# Substitutions in a minibinder against a Haematospirillum flagellar protein

Let's begin with the surface that the binder covered. It was mostly helical, with small alanines and larger hydrophobic side chains, some polar and charged groups among them, and a stretch of strand to one side. It belonged to a flagellar basal-body/hook protein C-terminal domain-containing protein from Haematospirillum. Every structure and effect on binding here came from a prediction model, so take them as plausible estimates, not measurements.

The target sequence: MSDISSIAASGMKAASIKAAVEATNIANIRSGAAMPEPGKSYDGYVAQEAVFTSQPGSGVVAGVRPVTPAFVATPGAGGVAQAAPNVDLASSILSLKTAETAYKASASLLDSEREQDRTLLDTVA

The starting binder, 63 residues long: SLEEAFEKVARVAKLFLETFPSKDLKDGKKEVEIELPDSKGKESSTIFIFDKDDNLISVEKKN

The predicted pose of the binder on its target:
């Protein structure tokens, strides 16, 4: 029954996860660390990316995986390299736009299907 | 630019008030937490804080 509603809702959720991931990357673009010593872990922010899996009849499911490599070396004070998060600002802005578009498309589909019952009850006349 | 990126974040984040439950905070502020599922079972979240006029004022990662 509501296969279209379920697909639309999953699309909105998946788009929201993609947008949240990119927003987090942008917010932490300067959250780097000192270059890790050999055998030690990077202690700065590790950027993430959304991964989507189709589910037949249920729409899409979003997951998150770390971006590889986790950091890039950048020049620091006194010639000492620093580790910066692997975030591409232009790609993140584009991804936010794409996620917003996908969210709105899914929301429109859902609203079309359920319009007469929900919207009027949610607001003051 | 970084300014452009933050402006886009702010616009897109308003959609989260429509999608996710919000928690009321002091002075009319609202919080939306979006959980980020990862493959290792380690959960993290992004916390979005909005003012009383639904403008985004903070984005934080919660481990």
């Amino acid at each position: 029954m509501s296969d279209i509603s379920s697909i639309a809702a999953s699309g909105m959720k998946a788009a929201s996860i993609k947008a949240a991931v990119e927003a987090t990357n942008i917010a932490n673009i300067r959250s780097g660390a000192a270059m890790p010593e050999p055998g030690k872990s990077y202690d700065g922010y590790v950027a993430q990316e959304a991964v989507f899996t189709s589910q037949p009849g249920s729409g899409v499911v979003a997951g998150v995986r770390p971006v590889t490599p986790a950091f890039v070396a950048t020049p620091g004070a006194g010639g000492v390299a620093q580790a910066a998060p692997n975030v591409d600002l232009a790609s993140s802005i584009l991804s936010l736009k794409t996620a917003e578009t996908a969210y709105k498309a899914s929301a429109s589909l859902l609203d079309s299907e359920r319009e007469q019952d929900r919207t009027l009850l949610d607001t003051v006349a | 630019s970084l300014e452009e990126a933050f402006e886009k974040v702010a616009r897109v984040a308003k959609l989260f008030l429509e999608t996710f439950p919000s928690k009321d905070l002091k002075d009319g502020k609202k919080e939306v937490e979006i959980e980020l599922p990862d493959s290792k079972g380690k959960e993290s979240s992004t916390i979005f804080i909005f003012d009383k006029d639904d403008n985004l004022i903070s984005v934080e990662k919660k481990n």

The binder laid its first helix against the target's A23, I26, L89, I93, L96, E100 and Y103, while its strands and a loop reached the target's A20, V21, T24, A27 and V64. Substitutions always refer to the binder. Each candidate was built on, and compared with, the best design so far, which we'll call the parent.

## K8A

The first candidate, K8A, was predicted to bind more tightly. In the binder's helix, lysine had lain against the target's L96 and K97 and formed a salt bridge with its E100. Alanine kept only L96, while the binder's V12 gained the target's A19. The salt bridge was evidently dispensable, and a compact, helix-friendly residue may have let the helix settle better. K8A was carried forward.

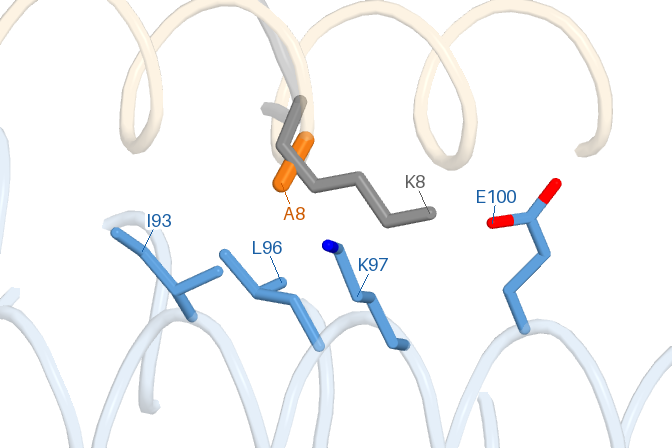
K8A near the target's I93, L96, K97 and E100, with the old side chain gray, the new one orange and target residues blue. Each close-up shows one of several predicted models, with close polar atoms joined by dashes; some don't hold up in repeat predictions, and the text doesn't count them.

## F16K and F20L

Together, F16K and F20L were expected to hurt badly. The binder's F16, in the helix, had covered the target's S16, A19 and Y103, and its F20, in the following loop, had shared S16 and Y103. The candidate could not be placed reliably on the target. Burying a charge where a ring had been is a plausible cause, but the substitutions were not separated.

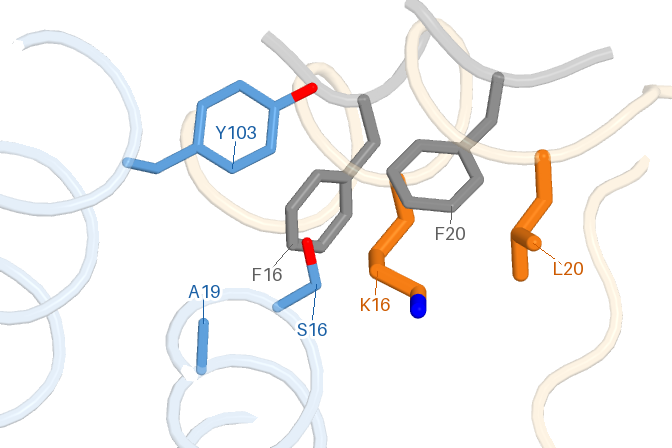
F16K and F20L beside the target's S16, A19 and Y103.

## A5V and P37W

With A5V and P37W, predicted binding was far weaker. The binder's helical A5 had nestled against the target's I26 and I93, and its loop residue P37 had met the target's I17, A62, G63 and V64. No convincing complex emerged. Both substitutions added bulk, so either valine crowding the helix or tryptophan reshaping the loop could have been responsible.

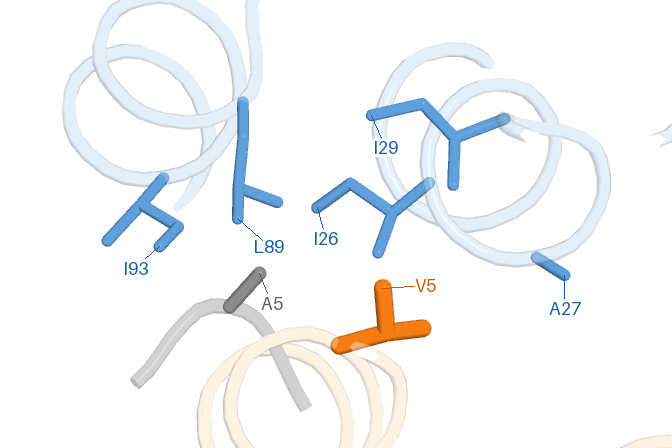
A5V among the target's I26, A27, I29, L89 and I93.

## A8Q and T46K

The pair A8Q and T46K underperformed severely in silico. Glutamine kept the target's L96 and added its K97. On the binder's third strand, threonine had hydrogen-bonded to the target's T24 and the backbone of its A20, whereas lysine only grazed T24. The binder's F16 and F20 also lost the target's Y103. A long, charged side chain may have suited that close-fitting strand site poorly, though glutamine could have contributed.

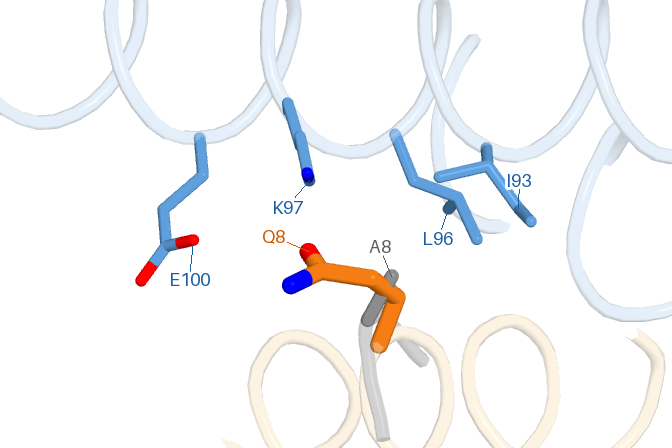
A8Q with the target's I93, L96, K97 and E100.

## R11Y

On its own, R11Y was predicted to weaken binding greatly. The arginine, in the binder's helix, had rested against the target's E100 and formed a salt bridge with it. With tyrosine, the model found no dependable arrangement. Perhaps a rigid ring was hard to accommodate beside this charged patch, but the contacts did not establish the cause.

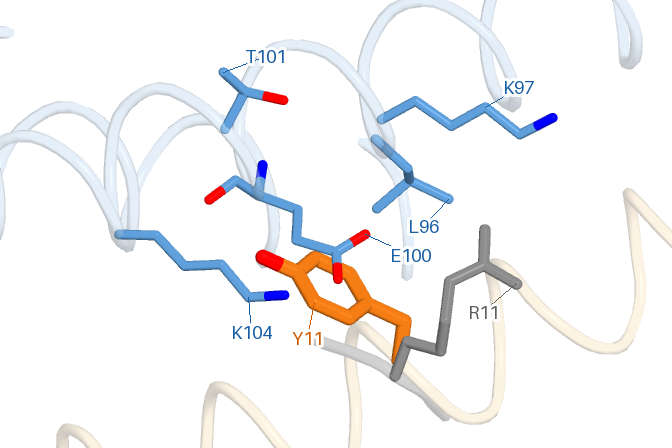
R11Y, laid onto the parent's pose, near the target's L96, K97, E100, T101 and K104.

## V9S

V9S was expected to do major harm. Valine had pointed from the binder's helix onto the target's A23 and L96, and with serine the binder's placement became uncertain. Because this substitution came alone, we can infer that the site needed nonpolar packing. Serine would leave a gap and put a hydroxyl among groups whose side chains cannot hydrogen-bond.

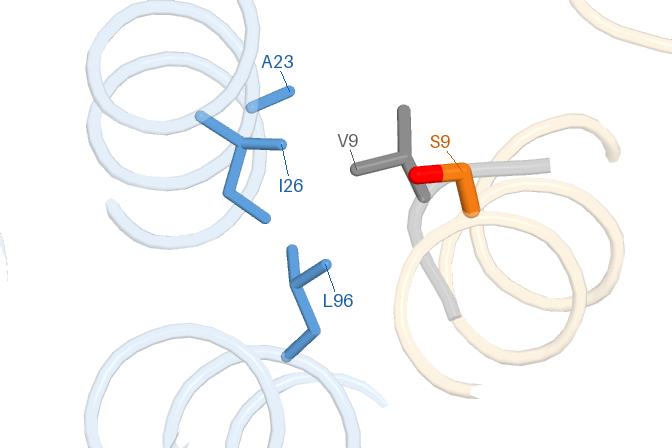
V9S facing the target's A23, I26 and L96.

## A5G, L15P and I34T

A candidate combining A5G, L15P and I34T fell far behind the parent in silico. Glycine only skimmed the target's I26, L89 and I93, and proline gave up leucine's contacts with the target's Y103 and K104. On the second strand, threonine barely reached the target's A20, where isoleucine had covered S16 and A20. The whole binder shifted. Proline disrupts helices, making it a natural suspect, though not an isolated one.

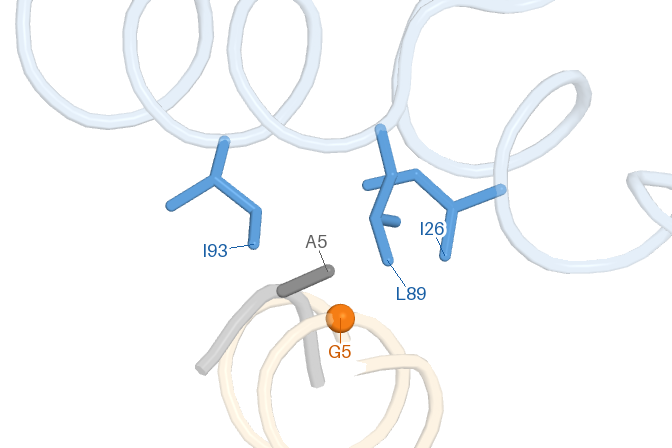
A5G opposite the target's I26, L89 and I93.

## A8L, L15M and K61A

A8L, L15M and K61A left predicted binding about the same. Leucine at binder position 8 reached the target's I93 and K97 as well as L96, and methionine preserved the contacts with its Y103 and K104. On the fourth strand, alanine nearly let go of the target's T24. Gains and losses may have cancelled, but position 8 could evidently hold a larger residue. The parent stayed.

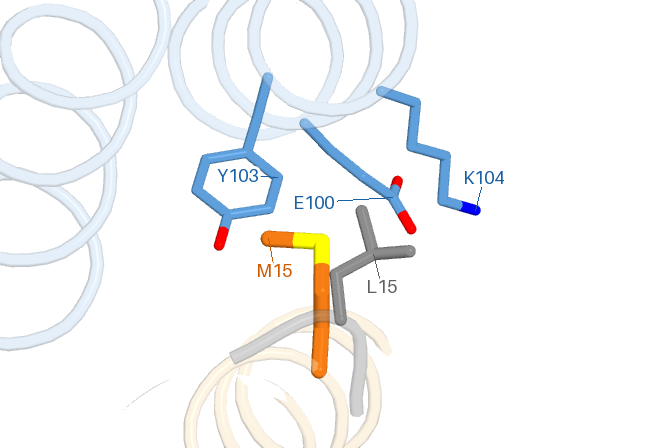
L15M beside the target's E100, Y103 and K104.

## V12H, I34V and T46M

Much weaker binding was predicted for V12H, I34V and T46M. The binder's V12 had sat between the target's A19 and E100, its I34 on the target's S16 and A20, and its T46 against A20 and T24. The model could not settle on a complex. A polar ring in the helix's packing face may have been costly, although both strand substitutions also changed the fit.

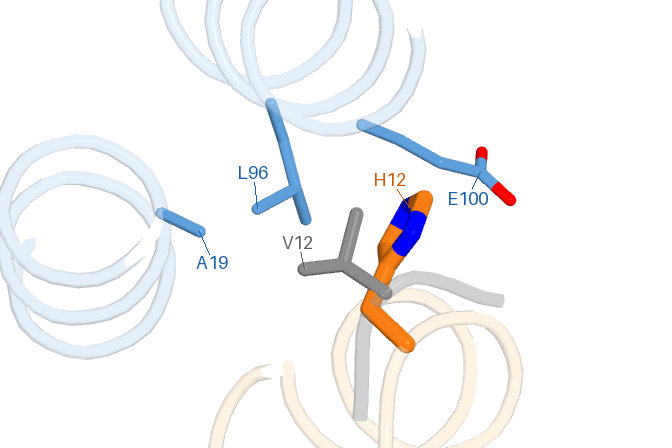
V12H near the target's A19, L96 and E100.

## T19I and I34H

T19I with I34H underperformed by a wide margin in silico. At the end of the binder's helix, isoleucine still touched the target's Y103 but could not make threonine's hydrogen bond. Histidine kept the target's S16 and A20, added I17 and hydrogen-bonded to S16. Meanwhile the binder's L2, V12 and L15 each lost contact with a former partner. New local contacts apparently did not compensate for losses along the helix.

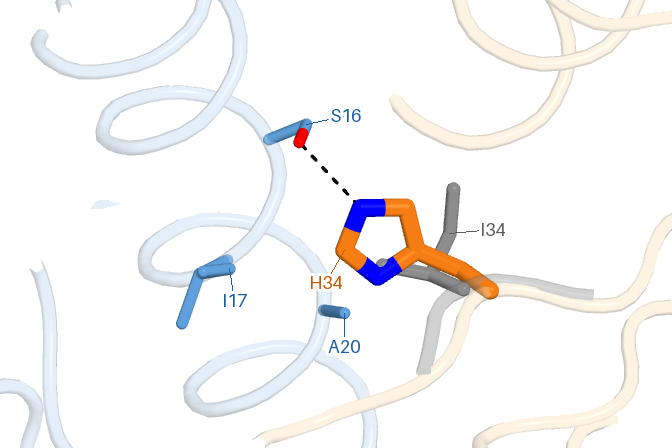
I34H against the target's S16, I17 and A20.

## S1W and E35L

S1W and E35L were expected to hurt substantially. Both lay at the fringe: the binder's terminal serine had brushed the target's L89 and I93, and its strand glutamate the target's I17. Tryptophan merely brushed L89, and leucine found no stable partner. Some helix contacts rearranged, but they did not readily explain so large a decline.

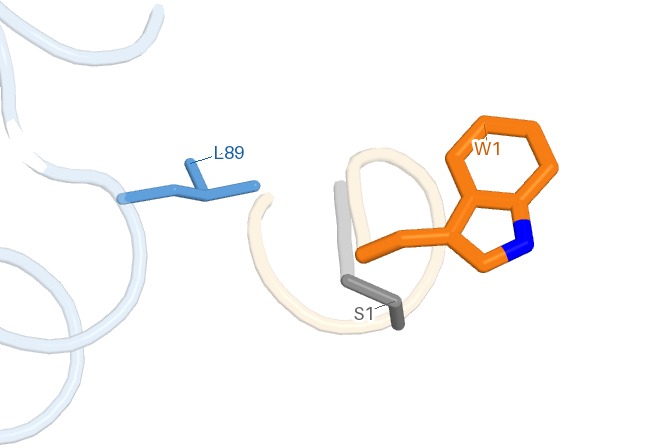
S1W near the target's L89.

## I34L and K61I

The candidate with I34L and K61I was predicted to bind more weakly. Each new strand residue kept its predecessor's partners, the target's S16 and A20 for leucine and its T24 for isoleucine. However, the binder's T46 lost its packing and hydrogen bond with the target's A20, and its F20 lost the target's Y103. Altered side-chain shapes may have nudged neighbouring residues out of place.

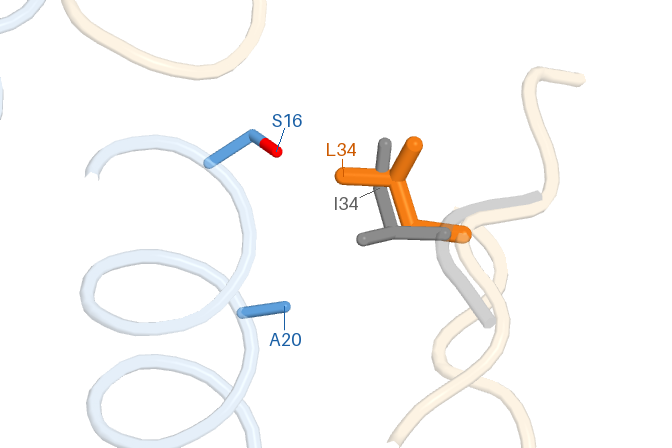
I34L beside the target's S16 and A20.

## F20Q and L36T

F20Q and L36T outperformed the parent in silico. Glutamine replaced phenylalanine's packing on the target's S16 and Y103 with a hydrogen bond to Y103. On the second strand, threonine touched the target's I17, where leucine had touched V21. The binder's T46 lost its hydrogen bonds, yet the candidate still came out ahead. A polar partner may have suited the tyrosine's hydroxyl, and threonine favors strands, but credit belonged to the pair. Both were carried forward.

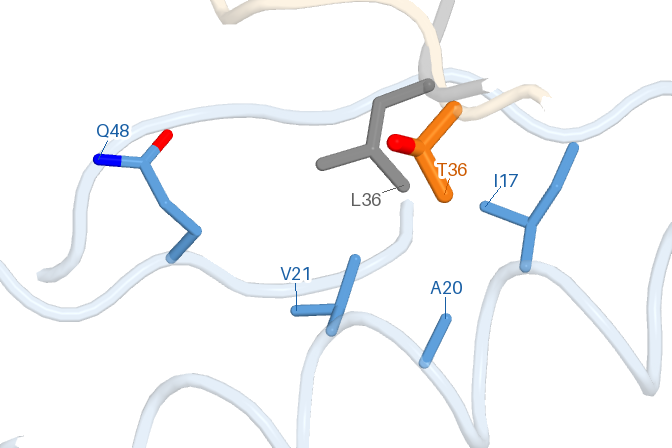
L36T near the target's I17, A20, V21 and Q48.

## L15F and D38E

L15F and D38E made no appreciable difference in silico. Phenylalanine kept the target's Y103 and K104 and added its E100, while glutamate, like aspartate, hardly reached the target's V64. The binder's P37 and S39 gained backbone hydrogen bonds with V64, but its T19 lost the bond to the target's Y103. These changes may have offset one another, and the parent was retained.

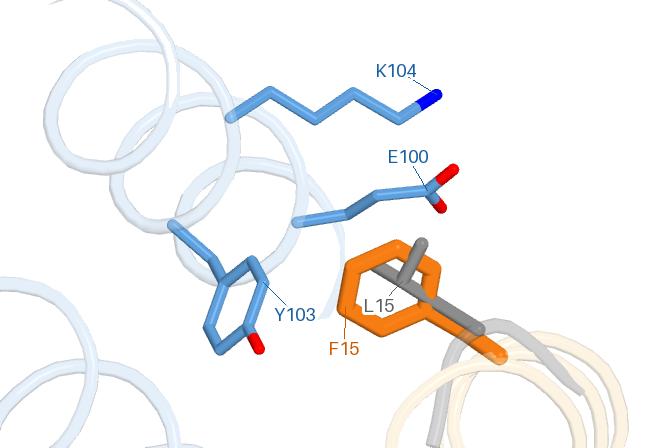
L15F alongside the target's E100, Y103 and K104.

## A5G, D38Y and T46I

Tighter binding was predicted for A5G, D38Y and T46I. Glycine loosened the contact with the target's I26 and I93, while the binder's nearby E4 gained a salt bridge with the target's K97. In the loop, tyrosine lay against the target's V64, which aspartate had scarcely touched. Isoleucine spread across the target's A20, V21 and T24, where threonine had been left with only A20.

Better nonpolar coverage was a likely benefit, though no substitution was isolated. A5G had also appeared in a much poorer candidate, which shows how little a combined result says about one member. All three were carried forward.

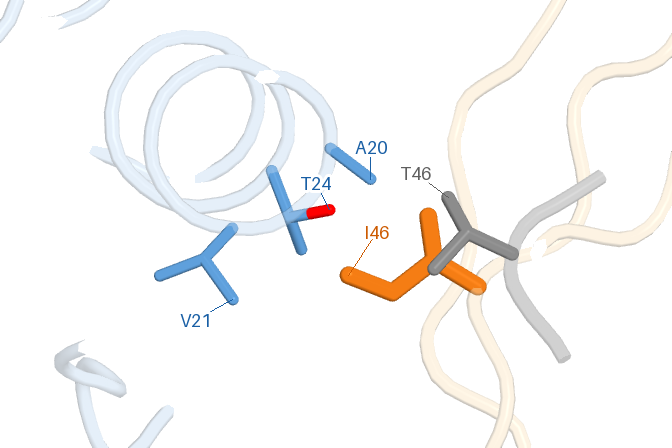
T46I over the target's A20, V21 and T24.

## R11A

R11A was expected neither to help nor to hurt. Arginine had formed a salt bridge with the target's E100 but also sat near its like-charged K97, and alanine barely reached E100. Attraction and repulsion may have been removed together. This suggested that the earlier trouble with R11Y came from adding the ring more than from losing the salt bridge. The parent kept its arginine.

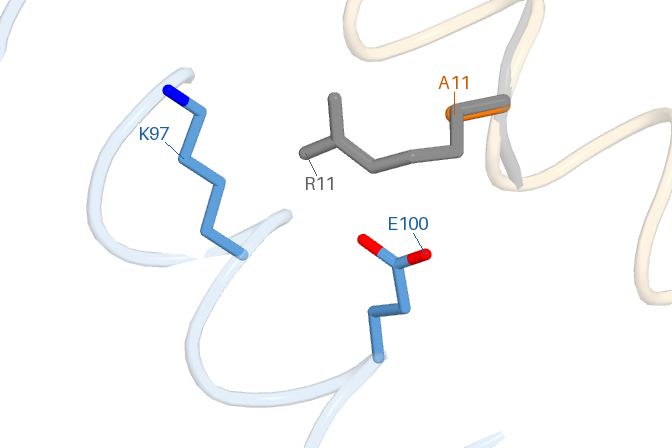
R11A near the target's K97 and E100.

## G5K and P37H

G5K and P37H were predicted to bind far more weakly. Lysine pressed against the target's I26 and L89, while the binder's L2, E4 and F6 lost their contacts with the target's L89, I93 and I26, respectively. Histidine gave up proline's backbone hydrogen bond and only grazed the target's A62, G63 and V64. Lysine may have wedged the helix away, and the loop may have loosened too.

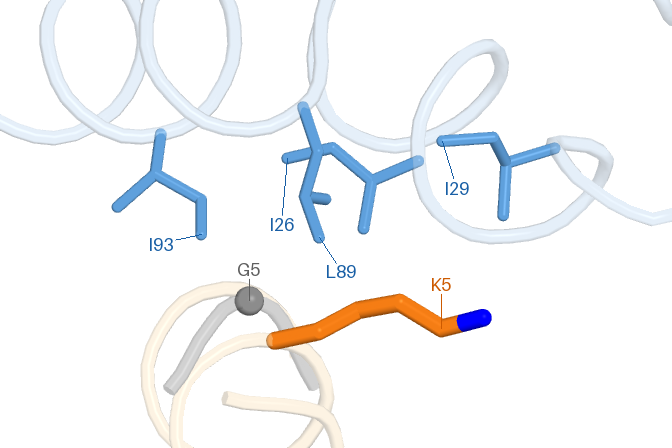
G5K among the target's I26, I29, L89 and I93.

## E35N

With E35N, predicted binding was essentially unchanged. Glutamate and asparagine alike only brushed the target's I17 from the binder's second strand, so the charge probably mattered little at this peripheral position. The parent stood.

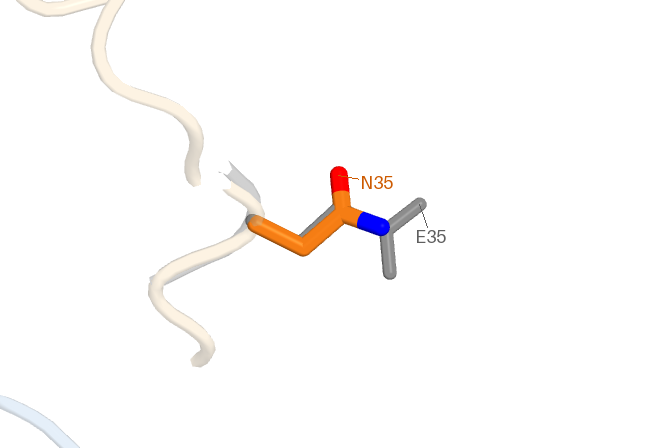
E35N, with no target residue close enough to be drawn.

## S1V and G5A

S1V and G5A underperformed heavily in silico. Valine made firmer contact with the target's L89 than serine had, and alanine engaged the target's I26, L89 and I93, though the binder's E4 lost I93. These contacts did not explain the size of the decline. Since alanine had served in earlier parents, either the new background favored glycine or the terminal valine was costly.

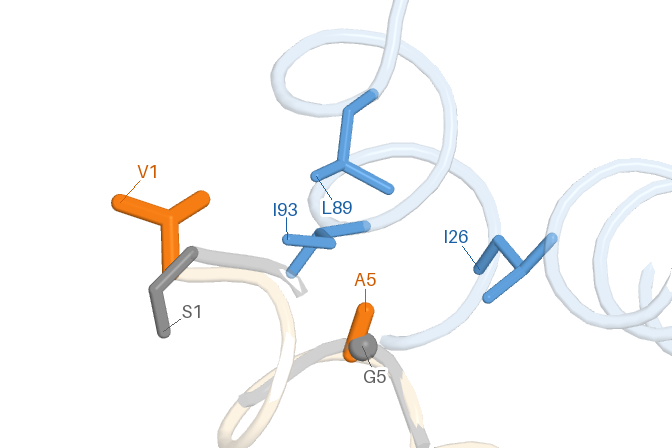
G5A and S1V by the target's I26, L89 and I93.

## The best design

The best design carried A5G, K8A, F20Q, L36T, D38Y and T46I. It far outperformed the starting binder in silico, and its interface was predicted with confidence.

Its sequence: SLEEGFEAVARVAKLFLETQPSKDLKDGKKEVEIETPYSKGKESSIIFIFDKDDNLISVEKKN

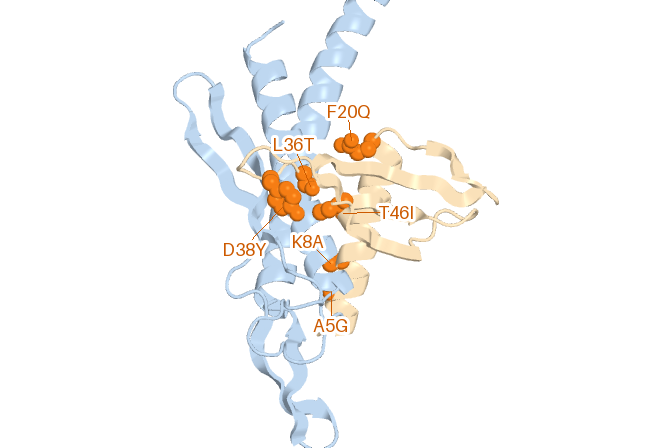
The whole final complex, with the target pale blue, the binder pale orange and side chains differing from the start as orange spheres.

## What this target wants from a binder

The predictions favored a nonpolar helix face: the binder's F6 and V9 on the target's I26 and A23, V12 on its L96 and E100, and F16 on its S16, A20 and Y103. Position 9 gave the clearest evidence, since serine alone was very damaging there. At binder position 15, leucine, methionine and phenylalanine all appeared acceptable against the target's Y103 and K104. Small residues were favored at positions 5 and 8, although position 8 tolerated leucine.

Beyond that face, the predictions favored polar partners for the target's Y103, supplied by the binder's T19 and Q20. On the strands they favored branched side chains, with I34 and I46 around the target's A20 and T36 on its I17, alongside F48 on its A20 and A23. The binder's P37, Y38 and S39 held the target's V64 through backbone hydrogen bonds and aromatic packing. Most of these preferences came from combined substitutions and remain tentative.

The predictions argued against a polar residue at binder position 9 and tyrosine at 11. With less certainty, they disfavored bulk at 5, polar or charged replacements at 12 and 16, proline within the helix, lysine at 46, hydrophobic residues at 1, and replacing I34 or P37. Salt bridges to the target's E100 appeared optional, and extra contacts alone did not ensure tighter predicted binding.